Biochemist: The target is a HIT domain-containing protein from Alphaproteobacteria.

Target sequence: MARFDLDERLDADTLPGGMLQLCMLRVMDDARFDWIVMVPRRAGLSELHDLPPPLRAILMEEIVGVSDRLKAATAAKKINVAMFGNMVPQLHIHVIARHENDAAWPGGAVGFGTRAPMDEAARKEKLDRLMPVLRPGLNTGSPSALF

Starting minibinder: DISFFSEAIEKRIAEYLAELMKNNPEAKKEMERAAKEDPELAKLLKLIEKYYKKGDSKKFRRYARKFLTQLALVDDDFFKFLR

Modelled complex:
Amino acid sequence: MARFDLDERLDADTLPGGMLQLCMLRVMDDARFDWIVMVPRRAGLSELHDLPPPLRAILMEEIVGVSDRLKAATAAKKINVAMFGNMVPQLHIHVIARHENDAAWPGGAVGFGTRAPMDEAARKEKLDRLMPVLRPGLNTGSPSALF
Amino acid sequence: DISFFSEAIEKRIAEYLAELMKNNPEAKKEMERAAKEDPELAKLLKLIEKYYKKGDSKKFRRYARKFLTQLALVDDDFFKFLR
């Protein structure tokens, strides 16, 4: 049975954000943007069309849920959703809160400039701000407590 | 919660699973094998059966979606039938 492993470059550039039913959530380690990376937890996925129809439907619902909650949590002007696989072939989806005063407006954030890694305090602050909102209750129906 | 899965999407997924089980004996056999070996799949299958018998179609479909997704994530042989 093939195991799902996060691509090494994605792992290096992002912070753990938890799990939805299909996707692992990662938070880009970048002070410039509130930026989520969603990774469907299935080995061997590189293209969107590698997902069979029922899983594509589930993926879209998860993307929409993350988009909606991220916009609310950040008061973003827009949410950008993008998929790029030229450097990291593992299927992953960028969901990025955009503001008119952000570093890249009105252009795209993916590939813009140089990532600005955060220190540990800033990483913790961002995870504490975003993750409770982006992970709706598990089978228990509530956002999880810290355990 | 409502923000991730609409009732319409869960209905579509439950119908997909039911049609697959009806028309593909090998997929059904693999699903049954996996549910015997994975406690989470077994739990979800019991919940599907419970709410089907009760006529609670919303919960039945929700657990069918959870079951399909979990099975597709953990069982490579089943995943191959989802085309």

Structural biologist: Every structure and binding outcome here is a prediction drawn from a modeled interface, not a measurement.

Biochemist: What does F4Y do in the binder?

Structural biologist: F4, in a loop, lies against target L20, E62, G65, V66, R69 and P136. Predicted affinity holds about level. Tyrosine keeps most of that packing, loses P136 and hydrogen-bonds to the target's L134 backbone, apparently an even trade. The starting design remains the reference.

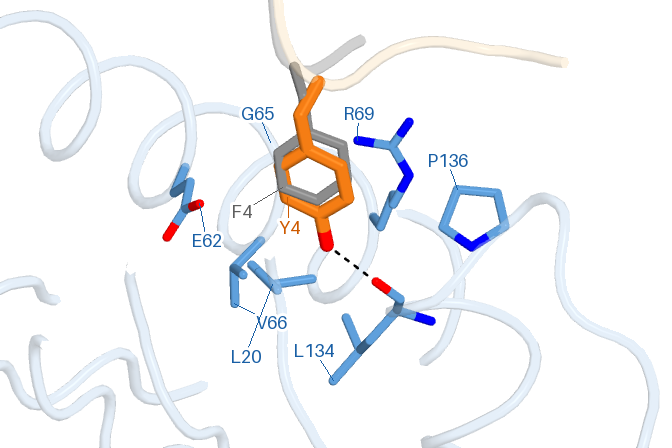
F4Y, with the old side chain gray, the new one orange, and target residues including L20, R69 and L134 blue. Here and below, any dashes link polar atoms that lie close in one sampled model; a bond that most other predictions lack is treated as absent in the text.

Biochemist: And F79H?

Structural biologist: F79, in helix 5, rests on target R42, P52 and L55. This mutant is a far poorer predicted binder, with no reliable placement on the target. Histidine may be too small and polar for that proline and leucine surface.

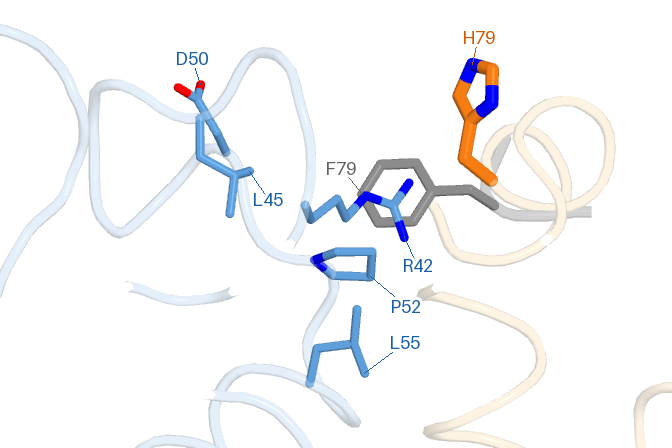
F79H beside target R42, P52 and L55.

Biochemist: What about R65P?

Structural biologist: From helix 4, R65 hydrogen-bonds to target Q21 and leans on I58. Predicted affinity falls steeply, and the binding mode becomes uncertain. Proline cannot make that hydrogen bond and probably distorts the helix.

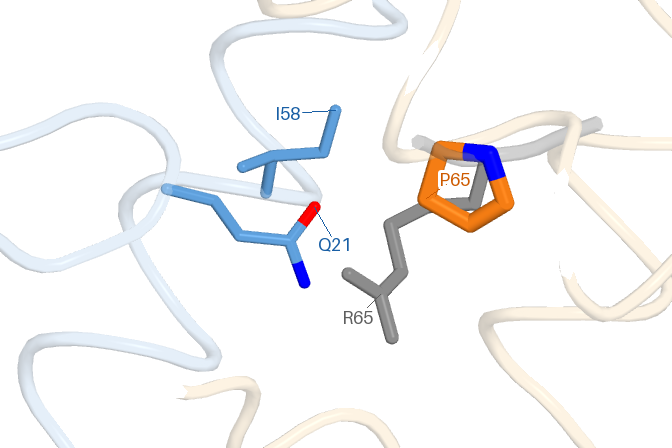
R65P with target Q21 and I58.

Biochemist: How does F79Y compare?

Structural biologist: It alters the ring that meets target R42, P52 and L55, and is about equal to the reference by the score. Tyrosine retains those partners and hydrogen-bonds to the target's D50 backbone, while binder L73 loses target L22. A six-membered aromatic ring seems to be what counts. F79 stays.

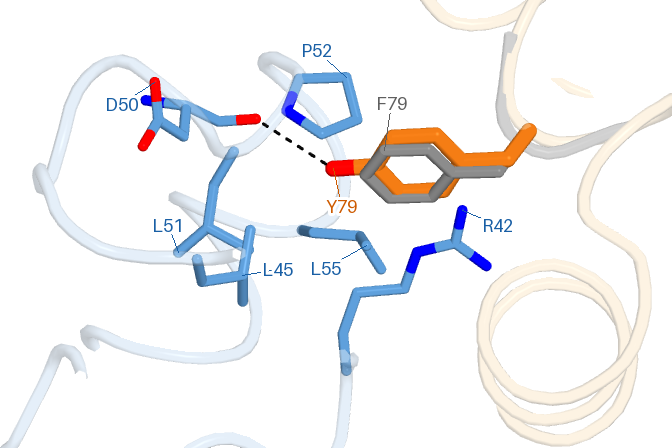
F79Y near target R42, D50, P52 and L55.

Biochemist: What happens with F4V?

Structural biologist: It removes the ring spanning the target patch around L20, G65 and V66. Predicted affinity hardly moves. Valine only grazes target E61 and R69, so the contacts don't explain this tolerance.

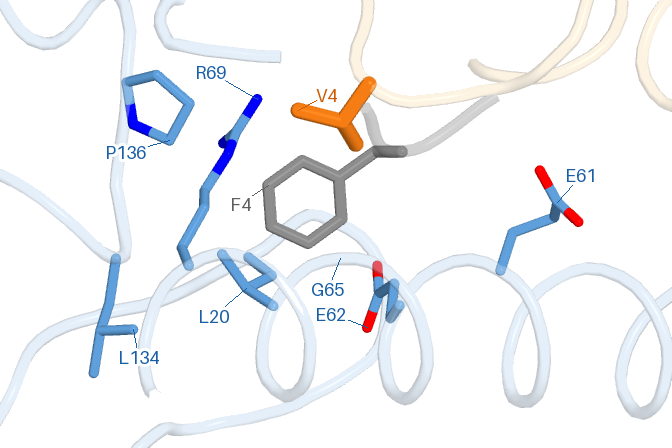
F4V with target L20, E61, G65 and R69.

Biochemist: And L73Q+D75Q?

Structural biologist: L73, in helix 4, contacts target L22 and R41, while loop residue D75 just brushes target R42. The pair is computed to be strongly unfavorable, and no dependable complex emerges. Losing leucine's nonpolar packing or the negative charge near R42 could matter, but neither swap is isolated.

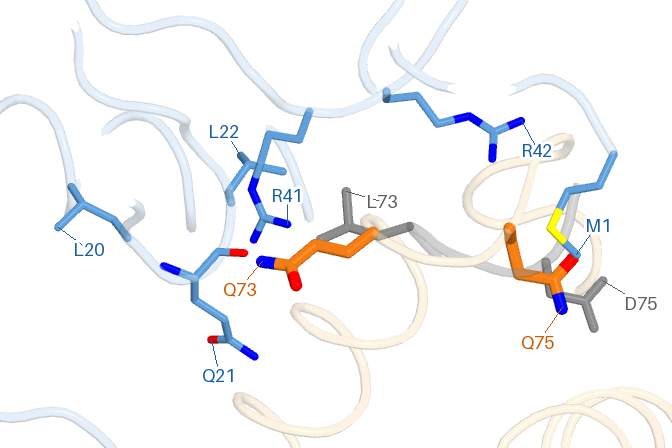
L73Q+D75Q laid onto the reference's pose, near target L22, R41 and R42.

Biochemist: What does F5L give?

Structural biologist: Loop residue F5 sits against target I58 and E61. The mutant is expected to be a much weaker binder, and its position on the target is unclear. Leucine is hydrophobic too, so the ring's size or flat shape probably matters.

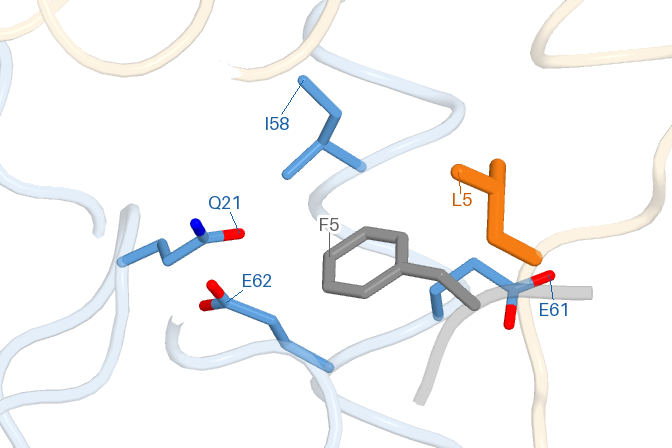
F5L beside target I58 and E61.

Biochemist: And F4I?

Structural biologist: Again the ring over target L20, E62, G65 and their neighbors goes. The swap is computed to be roughly neutral. Isoleucine reaches only target E62 and G65, suggesting that broad packing at binder position 4 is dispensable.

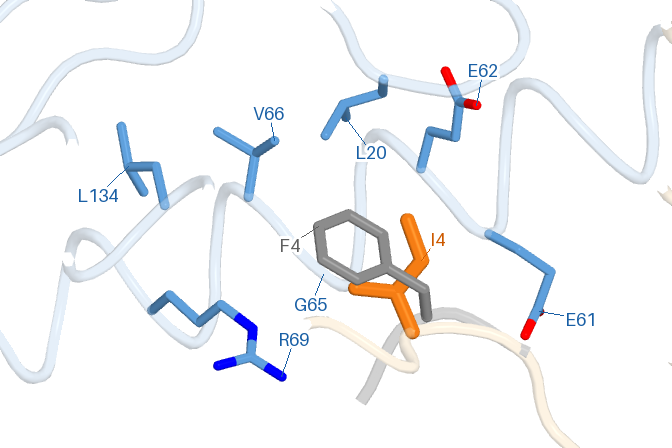
F4I with target L20, E62 and G65.

Biochemist: How about L82I?

Structural biologist: L82, in helix 5, touches target P52. This mutant is inferior by the score. Isoleucine contacts both P52 and P54, and binder D75 gains a backbone hydrogen bond to target R42, but binder L73 loses target L22. The contacts give no clear reason, though beta branching may suit this helix less well.

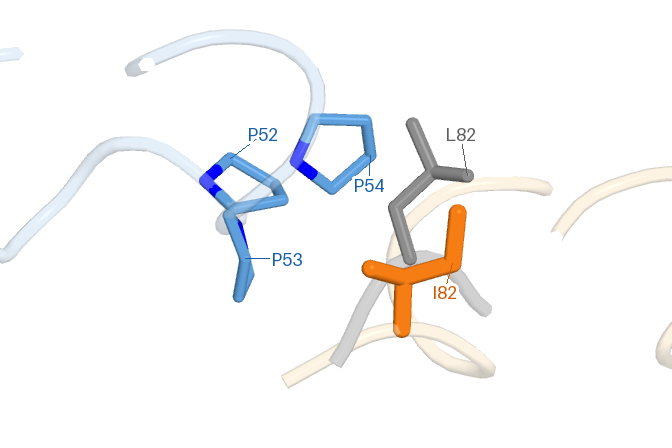
L82I against target P52, P53 and P54.

Biochemist: What comes of S3G?

Structural biologist: S3, in a loop, scarcely reaches target R69. Predicted affinity is essentially unchanged. Glycine makes a backbone hydrogen bond to R69, perhaps offset by added flexibility. The reference is still the starting design.

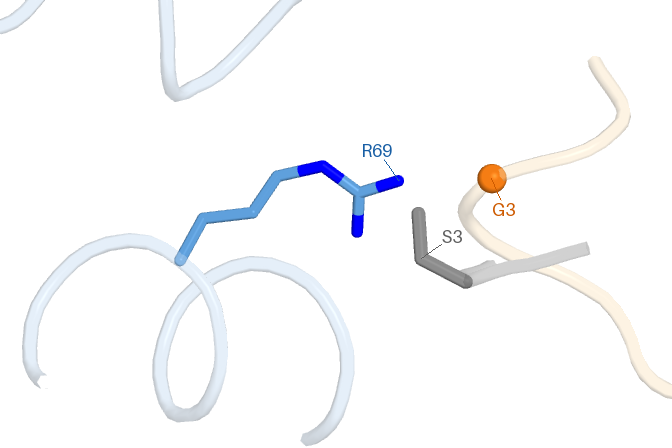
S3G beside target R69.

Biochemist: And R83F?

Structural biologist: R83, the binder's C-terminal residue, only skims target P52. Predicted affinity rises, and this mutant becomes the reference. Phenylalanine settles against target D50, L51 and P52, while binder D76 picks up target M1 and binder L82 adds target P54. The ring probably covers surface that a flexible, charged arginine leaves exposed.

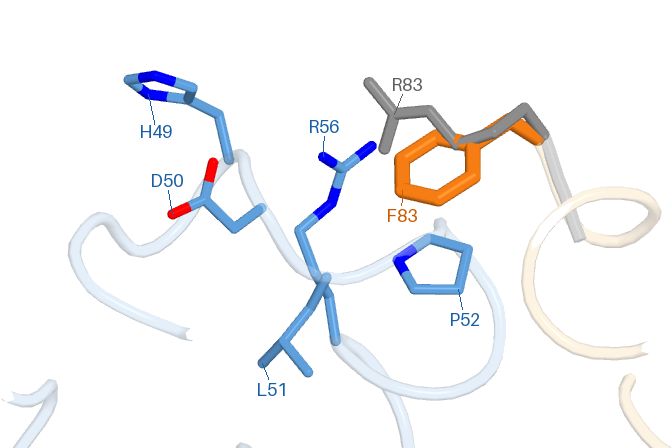
R83F with target D50, L51 and P52.

Biochemist: From there, what does F83Y do?

Structural biologist: It adds a hydroxyl to the ring lying on target D50, L51 and P52. The result is a much poorer predicted binder, so F83 stays. Tyrosine keeps L51 and P52 and trades packing on D50 for a hydrogen bond to its backbone. Binder D75 also gains a backbone hydrogen bond to target R42. Stripping water from the hydroxyl might be costly, but the contacts don't explain so large a drop.

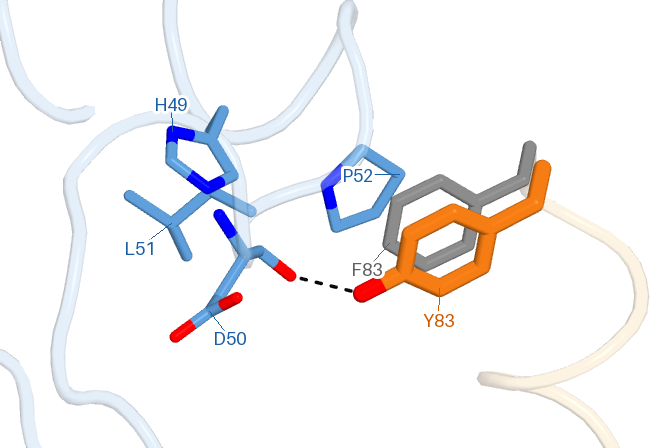
F83Y near target H49, D50, L51 and P52.

Biochemist: What about F4Y+I9F?

Structural biologist: In the reference, F4 contacts target L20, E62, G65 and R69, and I9, in helix 1, touches target E61. The combination is computed to be favorable, and both swaps join the reference. Y4 adds target V66 and L134, hydrogen-bonding to the latter's backbone, while F9 spreads across target A57, I58 and E61.

Nearby, binder D1 hydrogen-bonds to the target's G137 backbone, and binder I2 and S3 engage target R69. Binder S6 loses its hydrogen bond to target E61, and binder I13 and R65 leave target I58. Since F4Y alone is neutral in the starting design, wider packing by F9 may contribute, but I9F is never tested alone.

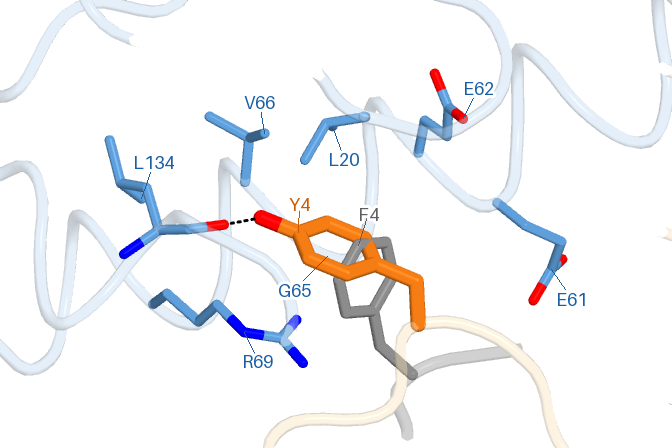
F4Y among target L20, E62, V66, R69 and L134.

Biochemist: How does F79H fare in this background?

Structural biologist: F79 still lies on target R42, P52 and L55, and predicted affinity again falls sharply. Histidine keeps R42 and P52 and hydrogen-bonds to R42, but loses L55. Binder L73 gains target R42, while binder D1 and D76 lose target G137 and M1, respectively. The new hydrogen bond apparently cannot replace the nonpolar packing.

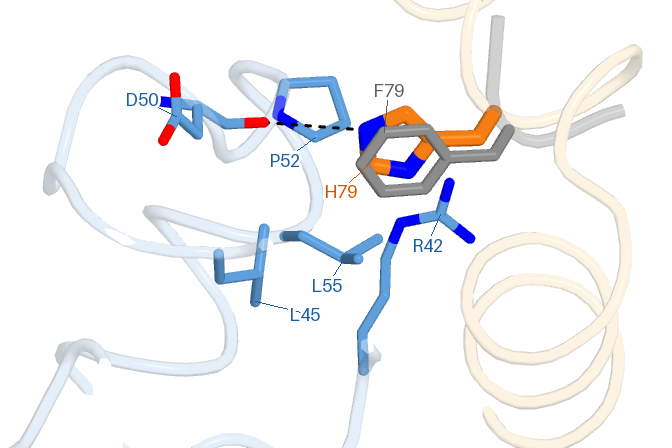
F79H with target R42, D50, P52 and L55.

Biochemist: And K43I?

Structural biologist: K43, in helix 3, has no consistent contact with the target. The mutant is far inferior by the score and cannot be placed with confidence. Interface contacts don't account for that; replacing a charged residue with a branched, nonpolar one might disturb the binder's own fold.

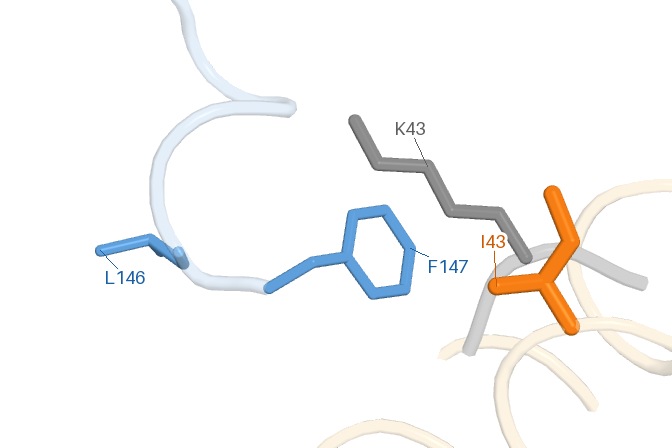
K43I with target L146 and F147.

Biochemist: What does T69V do?

Structural biologist: Binder T69, in helix 4, meets target Q21 and L22. The mutant is expected to be a stronger binder and becomes the reference. Valine contacts target Q21 and I58. Binder F5 gains target Q21 and E62, and binder I13 regains target I58, though binder L73 loses target L22. Exchanging a hydroxyl for a methyl preserves the shape and probably suits the nonpolar I58 better.

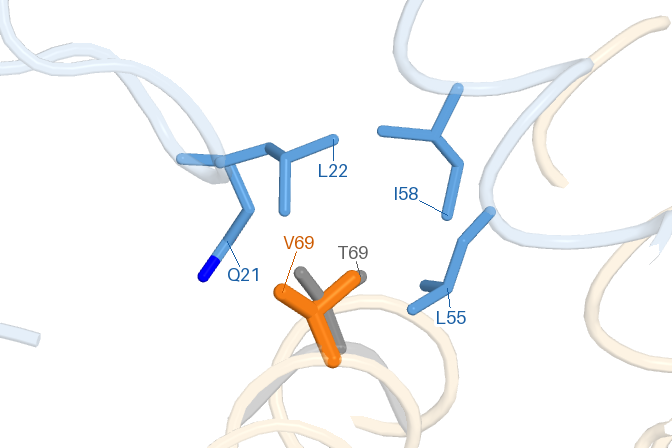
T69V beside target Q21, L22, L55 and I58.

Biochemist: Which design is best overall?

Structural biologist: The one carrying F4Y+I9F+T69V+R83F. It is a far better predicted binder than the start, with a confidently modeled interface.

Final sequence: DISYFSEAFEKRIAEYLAELMKNNPEAKKEMERAAKEDPELAKLLKLIEKYYKKGDSKKFRRYARKFLVQLALVDDDFFKFLF

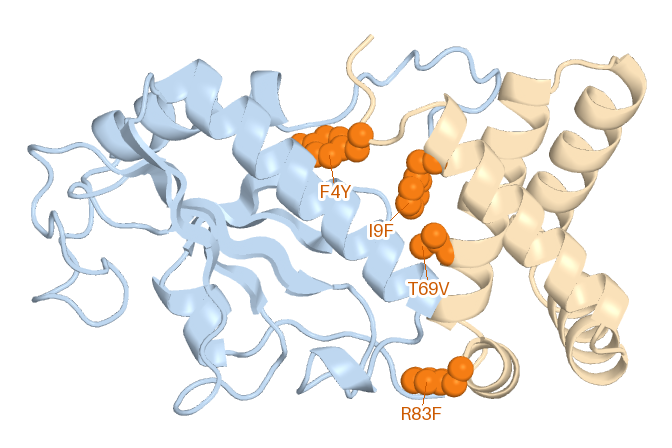
The final complex, with the target pale blue, the binder pale orange and the side chains of F4Y+I9F+T69V+R83F as orange spheres.

Biochemist: So what does this target want from a binder?

Structural biologist: The predictions favor aromatic and nonpolar packing along the target stretch from D50 to E62. At one end, they favor phenylalanine at binder position 83, over target D50, L51 and P52, and phenylalanine or tyrosine at 79, over target R42, P52 and L55. Leucine is preferred to isoleucine at 82. Around target I58, they favor binder F5 and V69, along with F9 as tested together with Y4. Position 4 itself tolerates aromatic or branched nonpolar side chains. The best model also keeps binder R65 hydrogen-bonded to target Q21 and binder D76 in a salt bridge with target R42.

In the binder, the predictions argue against histidine at 79, leucine at 5, tyrosine at 83, proline at 65, isoleucine at 43 and paired glutamines at 73 and 75. An extra hydrogen bond alone is no sign of better predicted binding here.